The binder covers a largely helical patch on a cupin domain-containing protein from an unclassified Salinisphaera, where a short acidic stretch near the N-terminus lies beside the C-terminal helix and tail. All structures and binding effects described here are computed, not measured.

Target sequence: MATPAAQSNQTLPFDDRNINWLQLGEIEPLLEGVEAWFYDVDEKQGAVDALLRFPAHARIVLHRHLAPYRTLVLQGELRLYDRNDKLTEIRPVGSYVYSDGNGDPHSEGGGDQDVVVFFSNRNIRADGAVYELLDADLNPVKLLGLSDFKALQGMQNTGA

Starting binder, a 64-residue minibinder: MKEEVRQLINELLNDPEVTERQKRFVRRVKDPFNALVAAGDTDEADYQQLYEALKGFAAFVLGR

The predicted pose of the binder on its target:
């Protein structure tokens, strides 16, 4: 009889009953398919703690990080793709990764499954910049920073 | 605060720079606002919460 080893880490879905997912694509078309919940946006300390959810087949567009960050995969597997849509990395549930923010541009999502990831940014630049969304030629098309995340945090608390 | 929320909802729903898809967010704030008004709710905190959502929307979408 097979013992369901490690099933607690792979079979326990992330409990989102206390999360009111903000549908970012409704607000910003470049963020289609991305859902967010902002736990903390600290403009004074330069920090953001948030959940991102990518429903199956959704993928955030190519982007460049401008700040160090950490990820923890809470559900599913996070798949990273280069500018040519080539899969470059899979981060299974429970994966914790630190990045100094100097990595190559990528897109990401959960592939055929939903994925939930905790993102934590620290040491954000004085101008507050956190991400650049990119077009296919790697030109910046939208800058997202602390003030943007503070505004989005305000939107998630509608009580609806 | 009730009147500020009402005015901002109307402004955003009529703003030509706000897309029809983005207006879905504004309408989802409008629904609980209408419910509070119909109930005769006078608690400023209830209206303040809706106001902050609309301010966040205006800041993010319109740069206001």
């Amino acid at each position: 009889m097979a013992t369901p080893a490690a099933q607690s880490n792979q079979t326990l879905p992330f409990d989102d009953r206390n999360i009111n997912w903000l549908q970012l694509g409704e607000i910003e078309p470049l963020l289609e398919g991305v859902e967010a919940w902002f736990y903390d946006v600290d403009e004074k300390q330069g920090a953001v703690d948030a959940l991102l959810r990518f429903p199956a087949h959704a993928r955030i567009v190519l982007h460049r990080h401008l700040a160090p960050y950490r990820t923890l995969v809470l559900q599913g597997e996070l798949r990273l793709y280069d500018r040519n849509d080539k899969l470059t990395e899979i981060r299974p549930v429970g994966s914790y990764v630190y990045s100094d923010g100097n990595g190559d541009p990528h897109s990401e999502g959960g592939g055929d499954q939903d994925v939930v990831v905790f993102f934590s940014n620290r040491n954000i630049r004085a101008d507050g910049a956190v991400y650049e969304l990119l077009d296919a030629d790697l030109n910046p098309v939208k800058l997202l920073g602390l003030s943007d995340f503070k505004a989005l945090q305000g939107m998630q608390n509608t009580g609806a | 605060m009730k009147e500020e929320v009402r005015q901002l909802i109307n402004e955003l729903l009529n703003d030509p720079e706000v897309t029809e898809r983005q207006k879905r967010f504004v309408r989802r704030v409008k629904d609980p606002f209408n419910a509070l008004v119909a109930a005769g709710d006078t608690d400023e905190a209830d209206y303040q919460q809706l106001y902050e959502a609309l301010k966040g929307f205006a800041a993010f979408v319109l740069g206001r």

From the binder's second helix, Arg21 and Arg28 form salt bridges with target Glu32 and Glu26, respectively, while Gln22 hydrogen-bonds to the backbone of target Ile27. Phe25, with Phe57 and Phe60 of the third helix, meets a nonpolar surface that includes target Ile27, Leu152 and Met155. Gln49 reaches Asn157 in the target's tail. All changes below are in the binder.

## Design 1: Gln49Lys/Gly56Phe

Introducing Gln49Lys/Gly56Phe is predicted to lower binding to the target. Lys49 gives up the hydrogen bond to the backbone of target Asn157 and rests against Ala160. Gly56 only grazes the target's helix, whereas Phe56 lies against its Ala151 and Gly154, and binder Phe60 trades target Leu144 for Met155. The ring may be crowding a close approach between helices, though either change could be responsible.

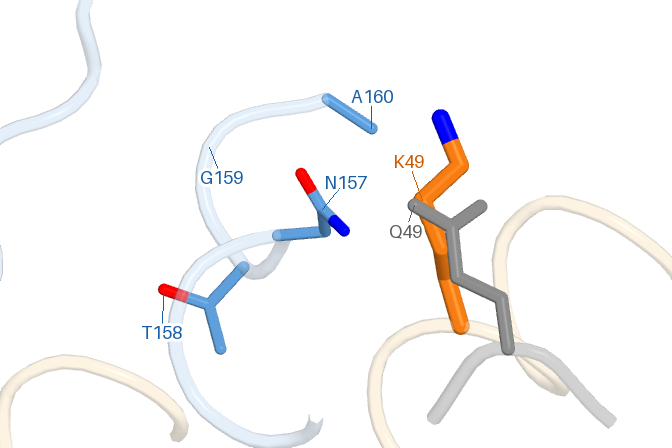
Gln49Lys beside target Asn157, Thr158 and Ala160, with the old side chain gray, the new one orange and target residues blue. In every panel, a dashed line is a polar contact in that particular model; only those that persist from model to model count as bonds in the text.

## Design 2: Gln22Asn/Phe25Leu

The Gln22Asn/Phe25Leu pair severely compromises predicted affinity, leaving no reliable model of the complex. Asparagine is one carbon shorter than glutamine and may not reach the backbone of target Ile27, while leucine offers Met155 and Thr158 less surface than the ring does.

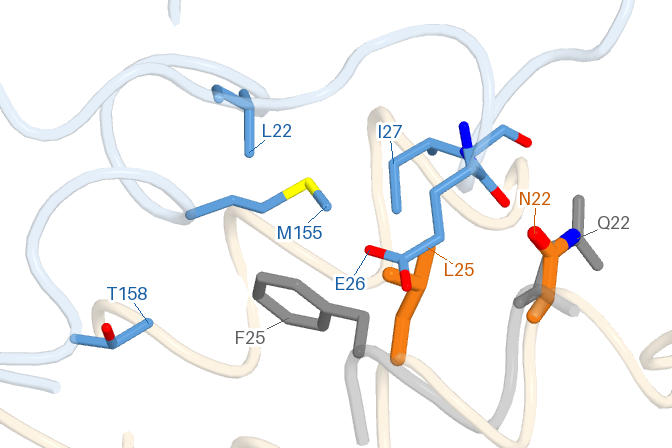
Gln22Asn/Phe25Leu laid onto the earlier pose, near target Glu26, Ile27, Met155 and Thr158.

## Design 3: Arg28Asn/Phe57Arg

The Arg28Asn/Phe57Arg variant is expected to bind far less strongly than the starting design, and its placement is uncertain. Asn28 cannot form the salt bridge with target Glu26, and Arg57 brings a charge to the spot where a ring meets target Ile27 and Met155. Either could be costly.

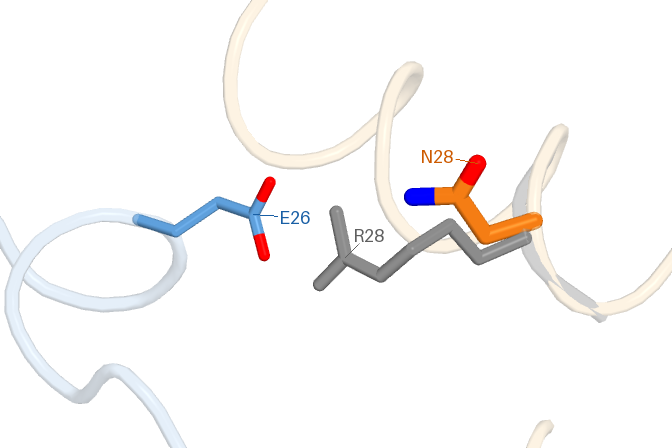
Arg28Asn laid onto the earlier pose, beside target Glu26.

## Design 4: Val5Ala/Pro32Gln

Introducing Val5Ala/Pro32Gln should raise binding, according to the prediction. Position 5, in the first helix, makes no lasting target contact with either side chain. Pro32 makes none either, but Gln32 leans on target Thr158 and hydrogen-bonds to its backbone, and binder Phe60 picks up target Lys142. The new hold on the tail is a plausible cause, and removing a proline may also steady the second helix. Both changes are carried forward.

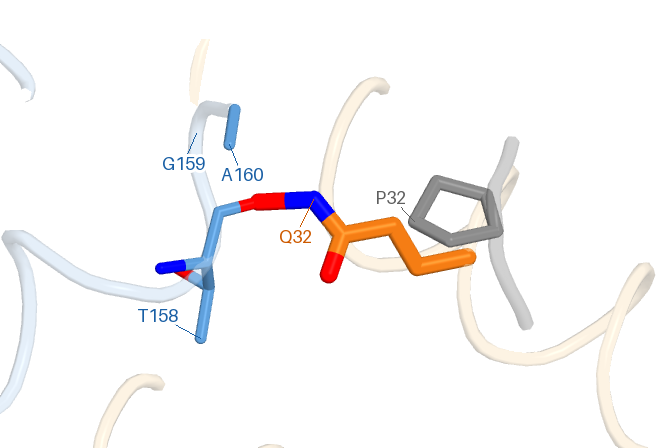
Pro32Gln beside target Thr158, Gly159 and Ala160.

## Design 5: Arg24Ser/Phe25Met

The Arg24Ser/Phe25Met pair spares predicted affinity, roughly matching the best design so far. Ser24 loses only a glancing contact with target Glu26. Met25 keeps the ring's contacts with target Ile27 and Met155 and adds Glu26, so a flexible nonpolar chain seems an adequate substitute. With no clear gain, neither change is kept.

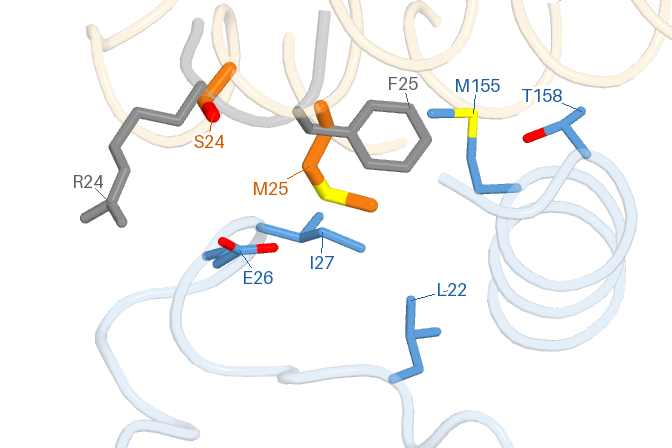
Arg24Ser/Phe25Met near target Glu26, Ile27 and Met155.

## Design 6: Arg24Tyr/Phe25Tyr

With Arg24Tyr/Phe25Tyr, modelled binding is much weaker than in the best design so far. Tyr24 settles against target Glu26. Tyr25 still touches target Met155 and hydrogen-bonds to its backbone and to Thr158, but leaves Ile27. The new bonds may not repay the cost of burying a hydroxyl, but the contacts do not explain so large a drop.

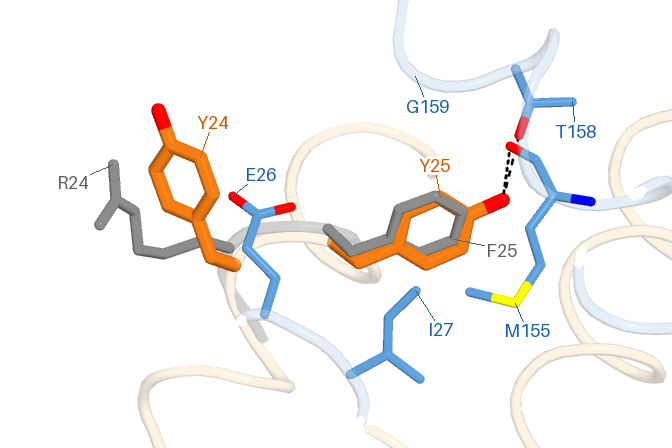
Arg24Tyr/Phe25Tyr near target Glu26, Ile27, Met155 and Thr158.

## Design 7: Arg24Gly/Lys30Glu

Introducing Arg24Gly/Lys30Glu is expected to raise binding. Gly24 just brushes target Glu26, as the arginine does, and position 30 stays clear of the target with either charge. Binder Phe60 even loses target Lys142, so the contacts offer no explanation for the gain. Both changes join the best design so far.

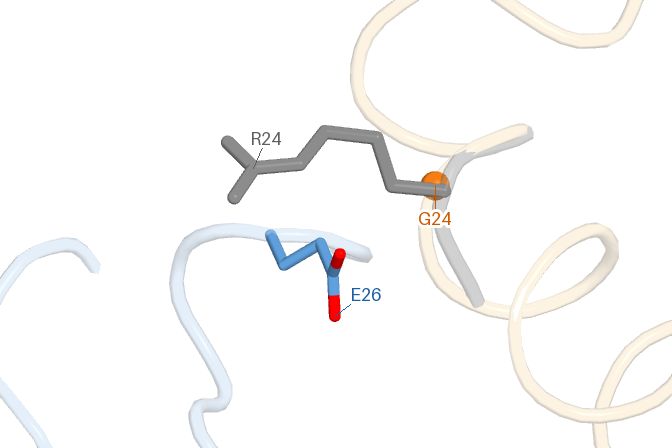
Arg24Gly beside target Glu26.

## Design 8: Gln49His/Phe60Glu

The Gln49His/Phe60Glu pair sharply compromises computed affinity, and no dependable pose emerges. Phe60 normally nestles among target Ile27, Glu28, Leu144, Asp148 and Leu152. Glutamate would put a negative charge between nonpolar side chains and next to two acids, which looks more damaging than disturbing the bond from Gln49 to target Asn157.

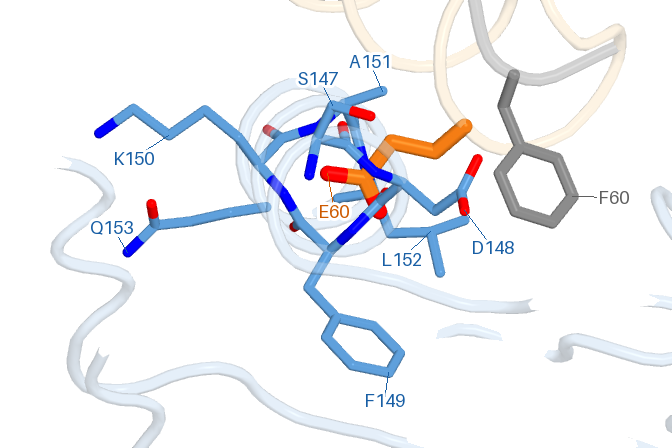
Phe60Glu laid onto the earlier pose, near target Asp148, Ala151 and Leu152.

## Design 9: Arg21Tyr/Arg28Leu

The Arg21Tyr/Arg28Leu variant is predicted to bind far less strongly than the best design so far and cannot be placed with confidence. Neither replacement can form a salt bridge with target Glu32 or Glu26, and the bond from Arg21 to the backbone of target Gly25 is also at risk. This acidic edge appears to need positive partners.

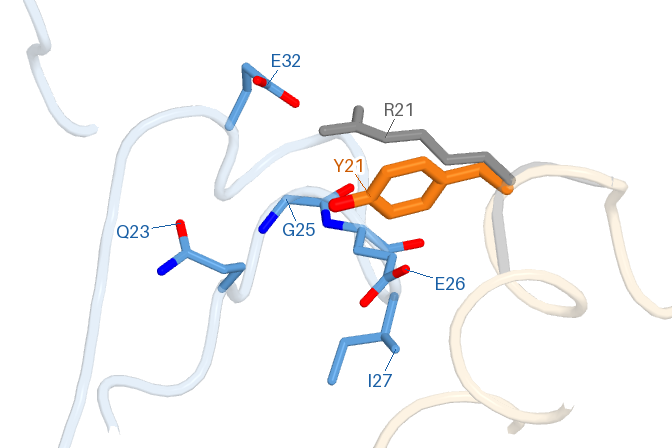
Arg21Tyr laid onto the earlier pose, near target Gly25, Glu26 and Glu32.

## Design 10: Gln32Asn/Val61Met

Introducing Gln32Asn/Val61Met greatly lowers predicted binding and leaves the pose in doubt. The shorter Asn32 may fall short of target Thr158, and Met61 may be too long for a spot where valine only skims target Ile27. Such modest original contacts hardly account for the size of the loss.

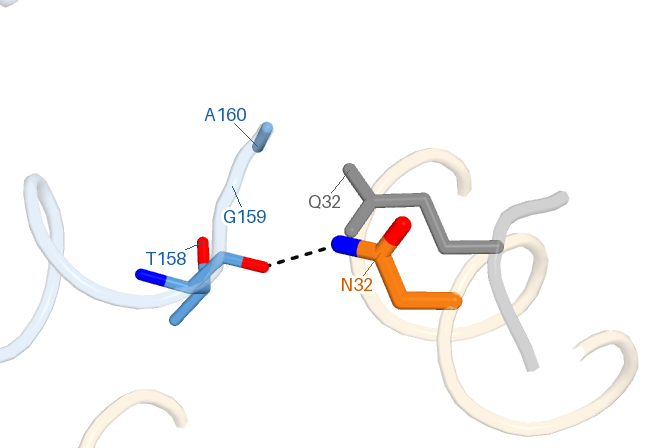
Gln32Asn beside target Thr158, Gly159 and Ala160.

## Design 11: Gly56Asp/Phe57Leu

The Gly56Asp/Phe57Leu pair compromises predicted affinity. Leu57 retains the ring's contacts with target Ile27 and Met155, though with less bulk. Asp56 presses a carboxylate against target Ala151, Gly154 and Met155, none of which can balance its charge. Both side chains tried at position 56 add contacts yet accompany a loss, suggesting that glycine suits this close fit.

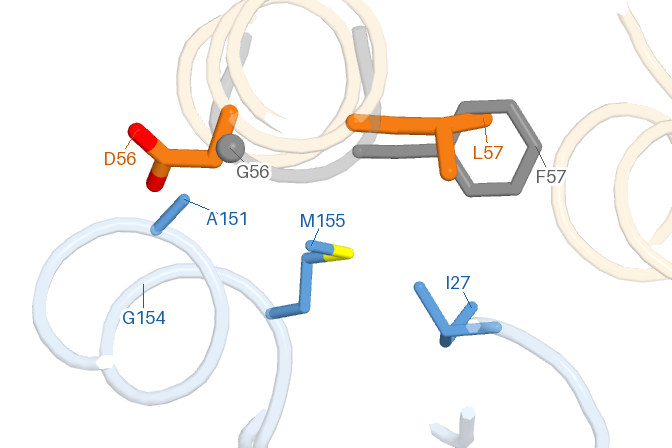
Gly56Asp/Phe57Leu near target Ile27, Ala151, Gly154 and Met155.

## Design 12: Gln49Asn/Glu52His

For Gln49Asn/Glu52His, computed binding is about as strong as in the best design so far. Asn49 loses the backbone bond to target Asn157 and merely grazes Thr158, while His52 stays as lightly in touch with target Gly154 as the glutamate. That hydrogen bond therefore looks dispensable. Neither change is retained.

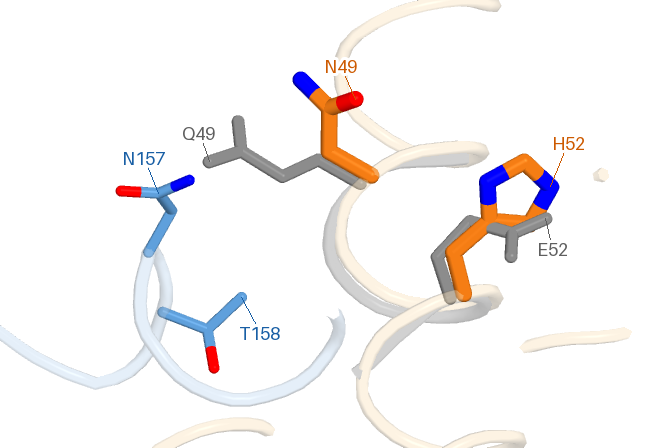
Gln49Asn/Glu52His with target Asn157 and Thr158.

## Design 13: Gln22Ser/Phe25Leu

Introducing Gln22Ser/Phe25Leu is predicted to lower binding drastically, with no trustworthy pose. Serine is probably too short to inherit glutamine's hydrogen bond and packing at target Ile27, and branched leucine may fit target Met155 less well than the ring. As in design 2, the two effects cannot be separated.

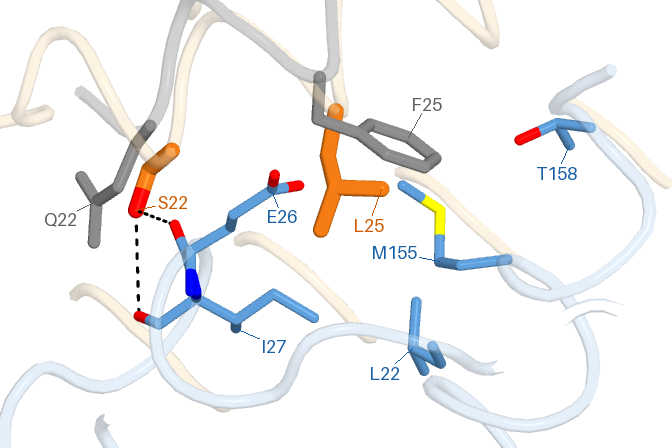
Gln22Ser/Phe25Leu near target Glu26, Ile27 and Met155.

## Design 14: Gln22Asn/Leu50Phe

The Gln22Asn/Leu50Phe pair badly compromises modelled affinity, and the binder adopts a different pose. Asn22 has no persistent target contact, and Phe50 loses leucine's slight touch on target Thr158. Phe25 is intact here, which strengthens the case that shortening Gln22 is harmful, although the bulkier Phe50 could contribute.

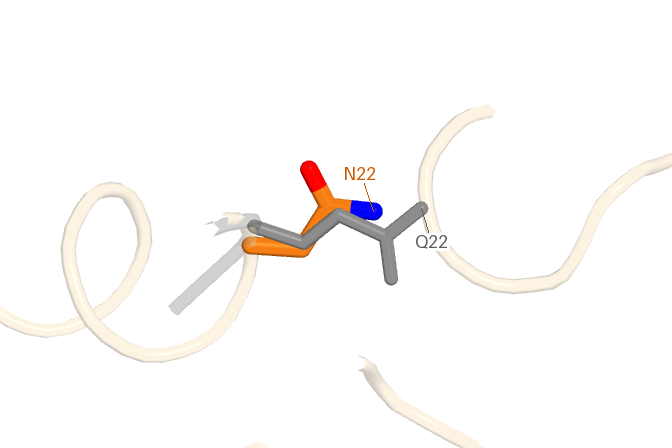
Gln22Asn with the old binder laid onto the new pose, and no target residue close enough to draw.

## Design 15: Phe25Lys/Gln49Tyr

The Phe25Lys/Gln49Tyr variant is expected to bind about as strongly as the best design so far. Lys25 lies along target Ile27 and Met155, forms a salt bridge with Glu26 and hydrogen-bonds to the backbone of Ala160. Its long carbon chain apparently stands in for the ring while its charge finds partners. Tyr49 keeps the bond to target Asn157 and adds packing there and on Thr158. These extra contacts bring no net gain, and the changes are not kept.

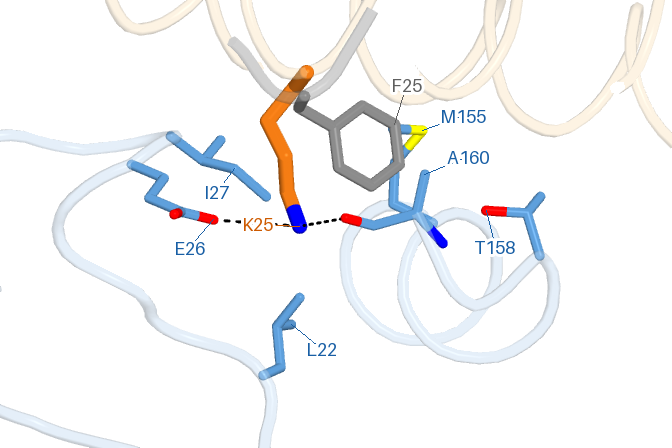
Phe25Lys among target Glu26, Ile27, Met155 and Ala160.

## Design 16: Arg21Leu/Arg28Glu

Introducing Arg21Leu/Arg28Glu lowers predicted binding steeply, and no convincing complex forms in the model. Leu21 can neither pair with target Glu32 nor donate a side-chain hydrogen bond to Gly25. The binder's new Glu28 would face target Glu26, probably turning attraction into repulsion.

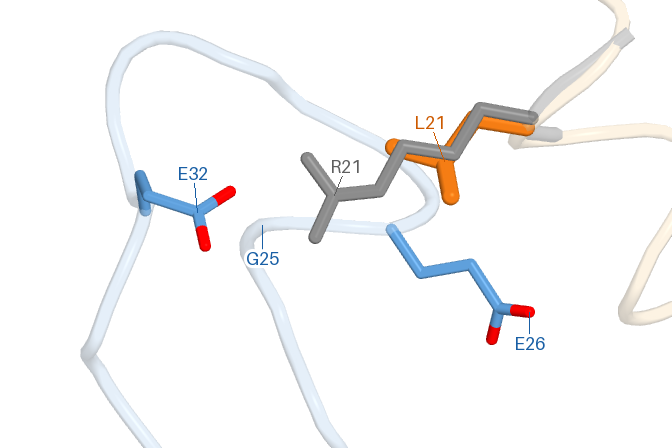
Arg21Leu laid onto the earlier pose, near target Gly25, Glu26 and Glu32.

## Design 17: Arg21Asn/Phe60Leu

The Arg21Asn/Phe60Leu pair heavily compromises computed affinity. Asn21 still touches target Glu26 but loses both the Glu32 salt bridge and the Gly25 backbone bond. Leu60 keeps target Ile27, Asp148 and Leu152 and gains Ala151, but no longer reaches Glu28 or Leu144. Both shorter side chains give up contacts, so the loss may be shared.

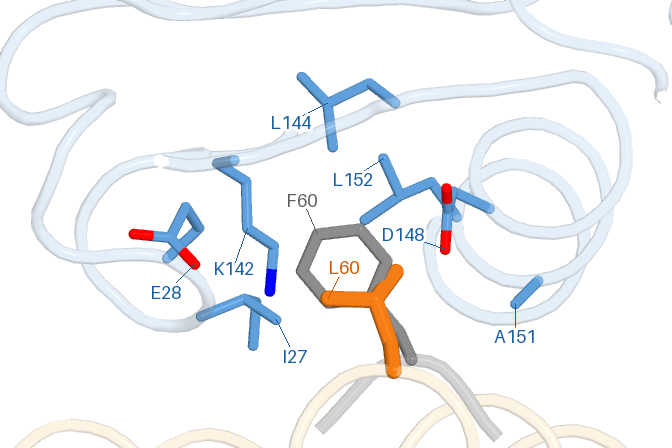
Phe60Leu among target Ile27, Glu28, Leu144, Asp148, Ala151 and Leu152.

## Design 18: Phe57His/Val61Trp

With Phe57His/Val61Trp, predicted binding falls far below that of the best design so far, and the binder's position is unresolved. Histidine offers target Ile27 and Met155 a smaller, more polar ring, while tryptophan may overfill the space valine occupies beside Ile27.

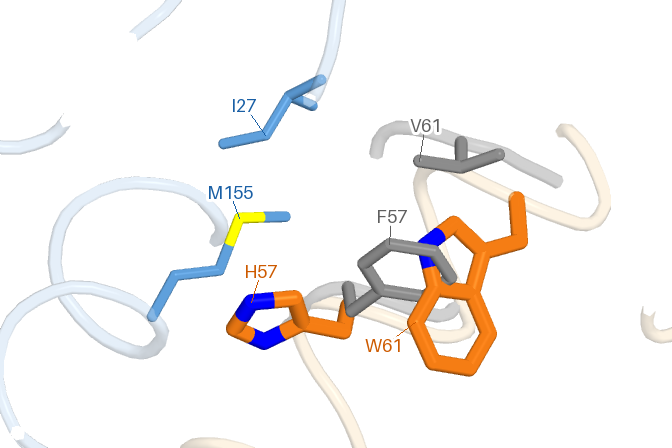
Phe57His/Val61Trp near target Ile27 and Met155.

## Design 19: Glu52Ile/Lys55Arg

Introducing Glu52Ile/Lys55Arg is predicted to raise binding. Where glutamate only brushes target Gly154, Ile52 sits against it. Glycine leaves the helix backbone exposed, and a nonpolar side chain may cover it better than a carboxylate. Position 55 makes no sustained target contact before or after, though an indirect contribution remains possible. Both changes are kept.

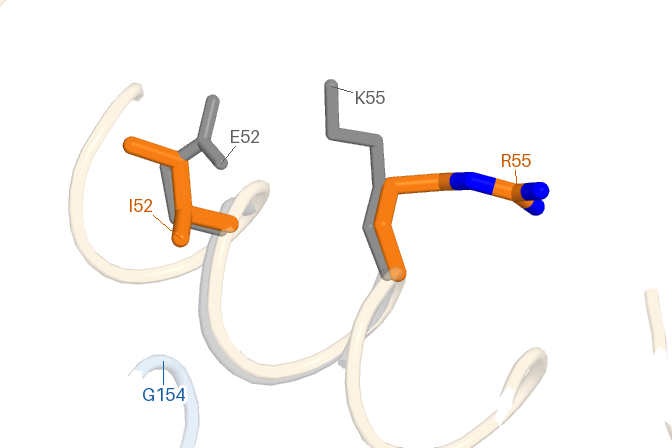
Glu52Ile/Lys55Arg with target Gly154.

## What this target wants from a binder

Design 19 is the best overall. It carries Val5Ala/Arg24Gly/Lys30Glu/Pro32Gln/Glu52Ile/Lys55Arg and is predicted to bind far better than the starting design, with a confidently modelled interface.

Final binder: MKEEARQLINELLNDPEVTERQKGFVRRVEDQFNALVAAGDTDEADYQQLYIALRGFAAFVLGR

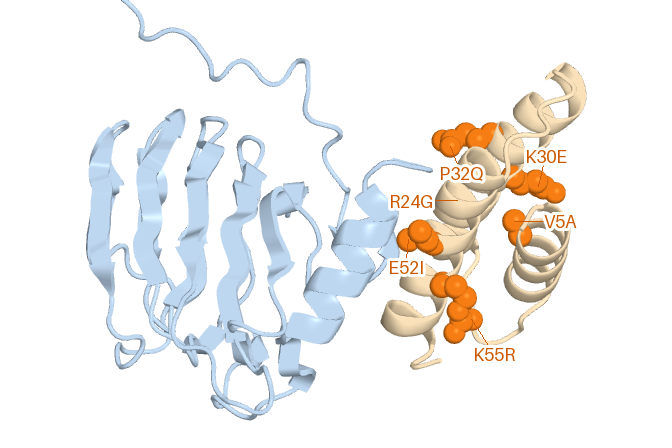
The final complex, with the target pale blue, the binder pale orange and side chains that differ from the start as orange spheres.

Every change is tested as half of a pair, so preferences at single positions are inferences. At the target's acidic edge, the predictions favor long polar side chains on the binder: Arg21 and Arg28 for target Glu32 and Glu26, and Gln22 for the backbone of Ile27. On the nonpolar surface they favor Phe57 against target Met155 and Phe60 among Ile27, Leu144 and Leu152. Binder position 25 accepts phenylalanine, methionine or lysine, each able to lay a nonpolar surface on target Met155.

The predicted gains come with changes at the rim, including Gln32 by target Thr158 and Ile52 over Gly154, and binder position 49 tolerates some variety. The predictions argue against removing the salt-bridging arginines, shortening Gln22, placing polar or charged groups at binder positions 57 and 60, and adding bulk at Gly56 or Val61.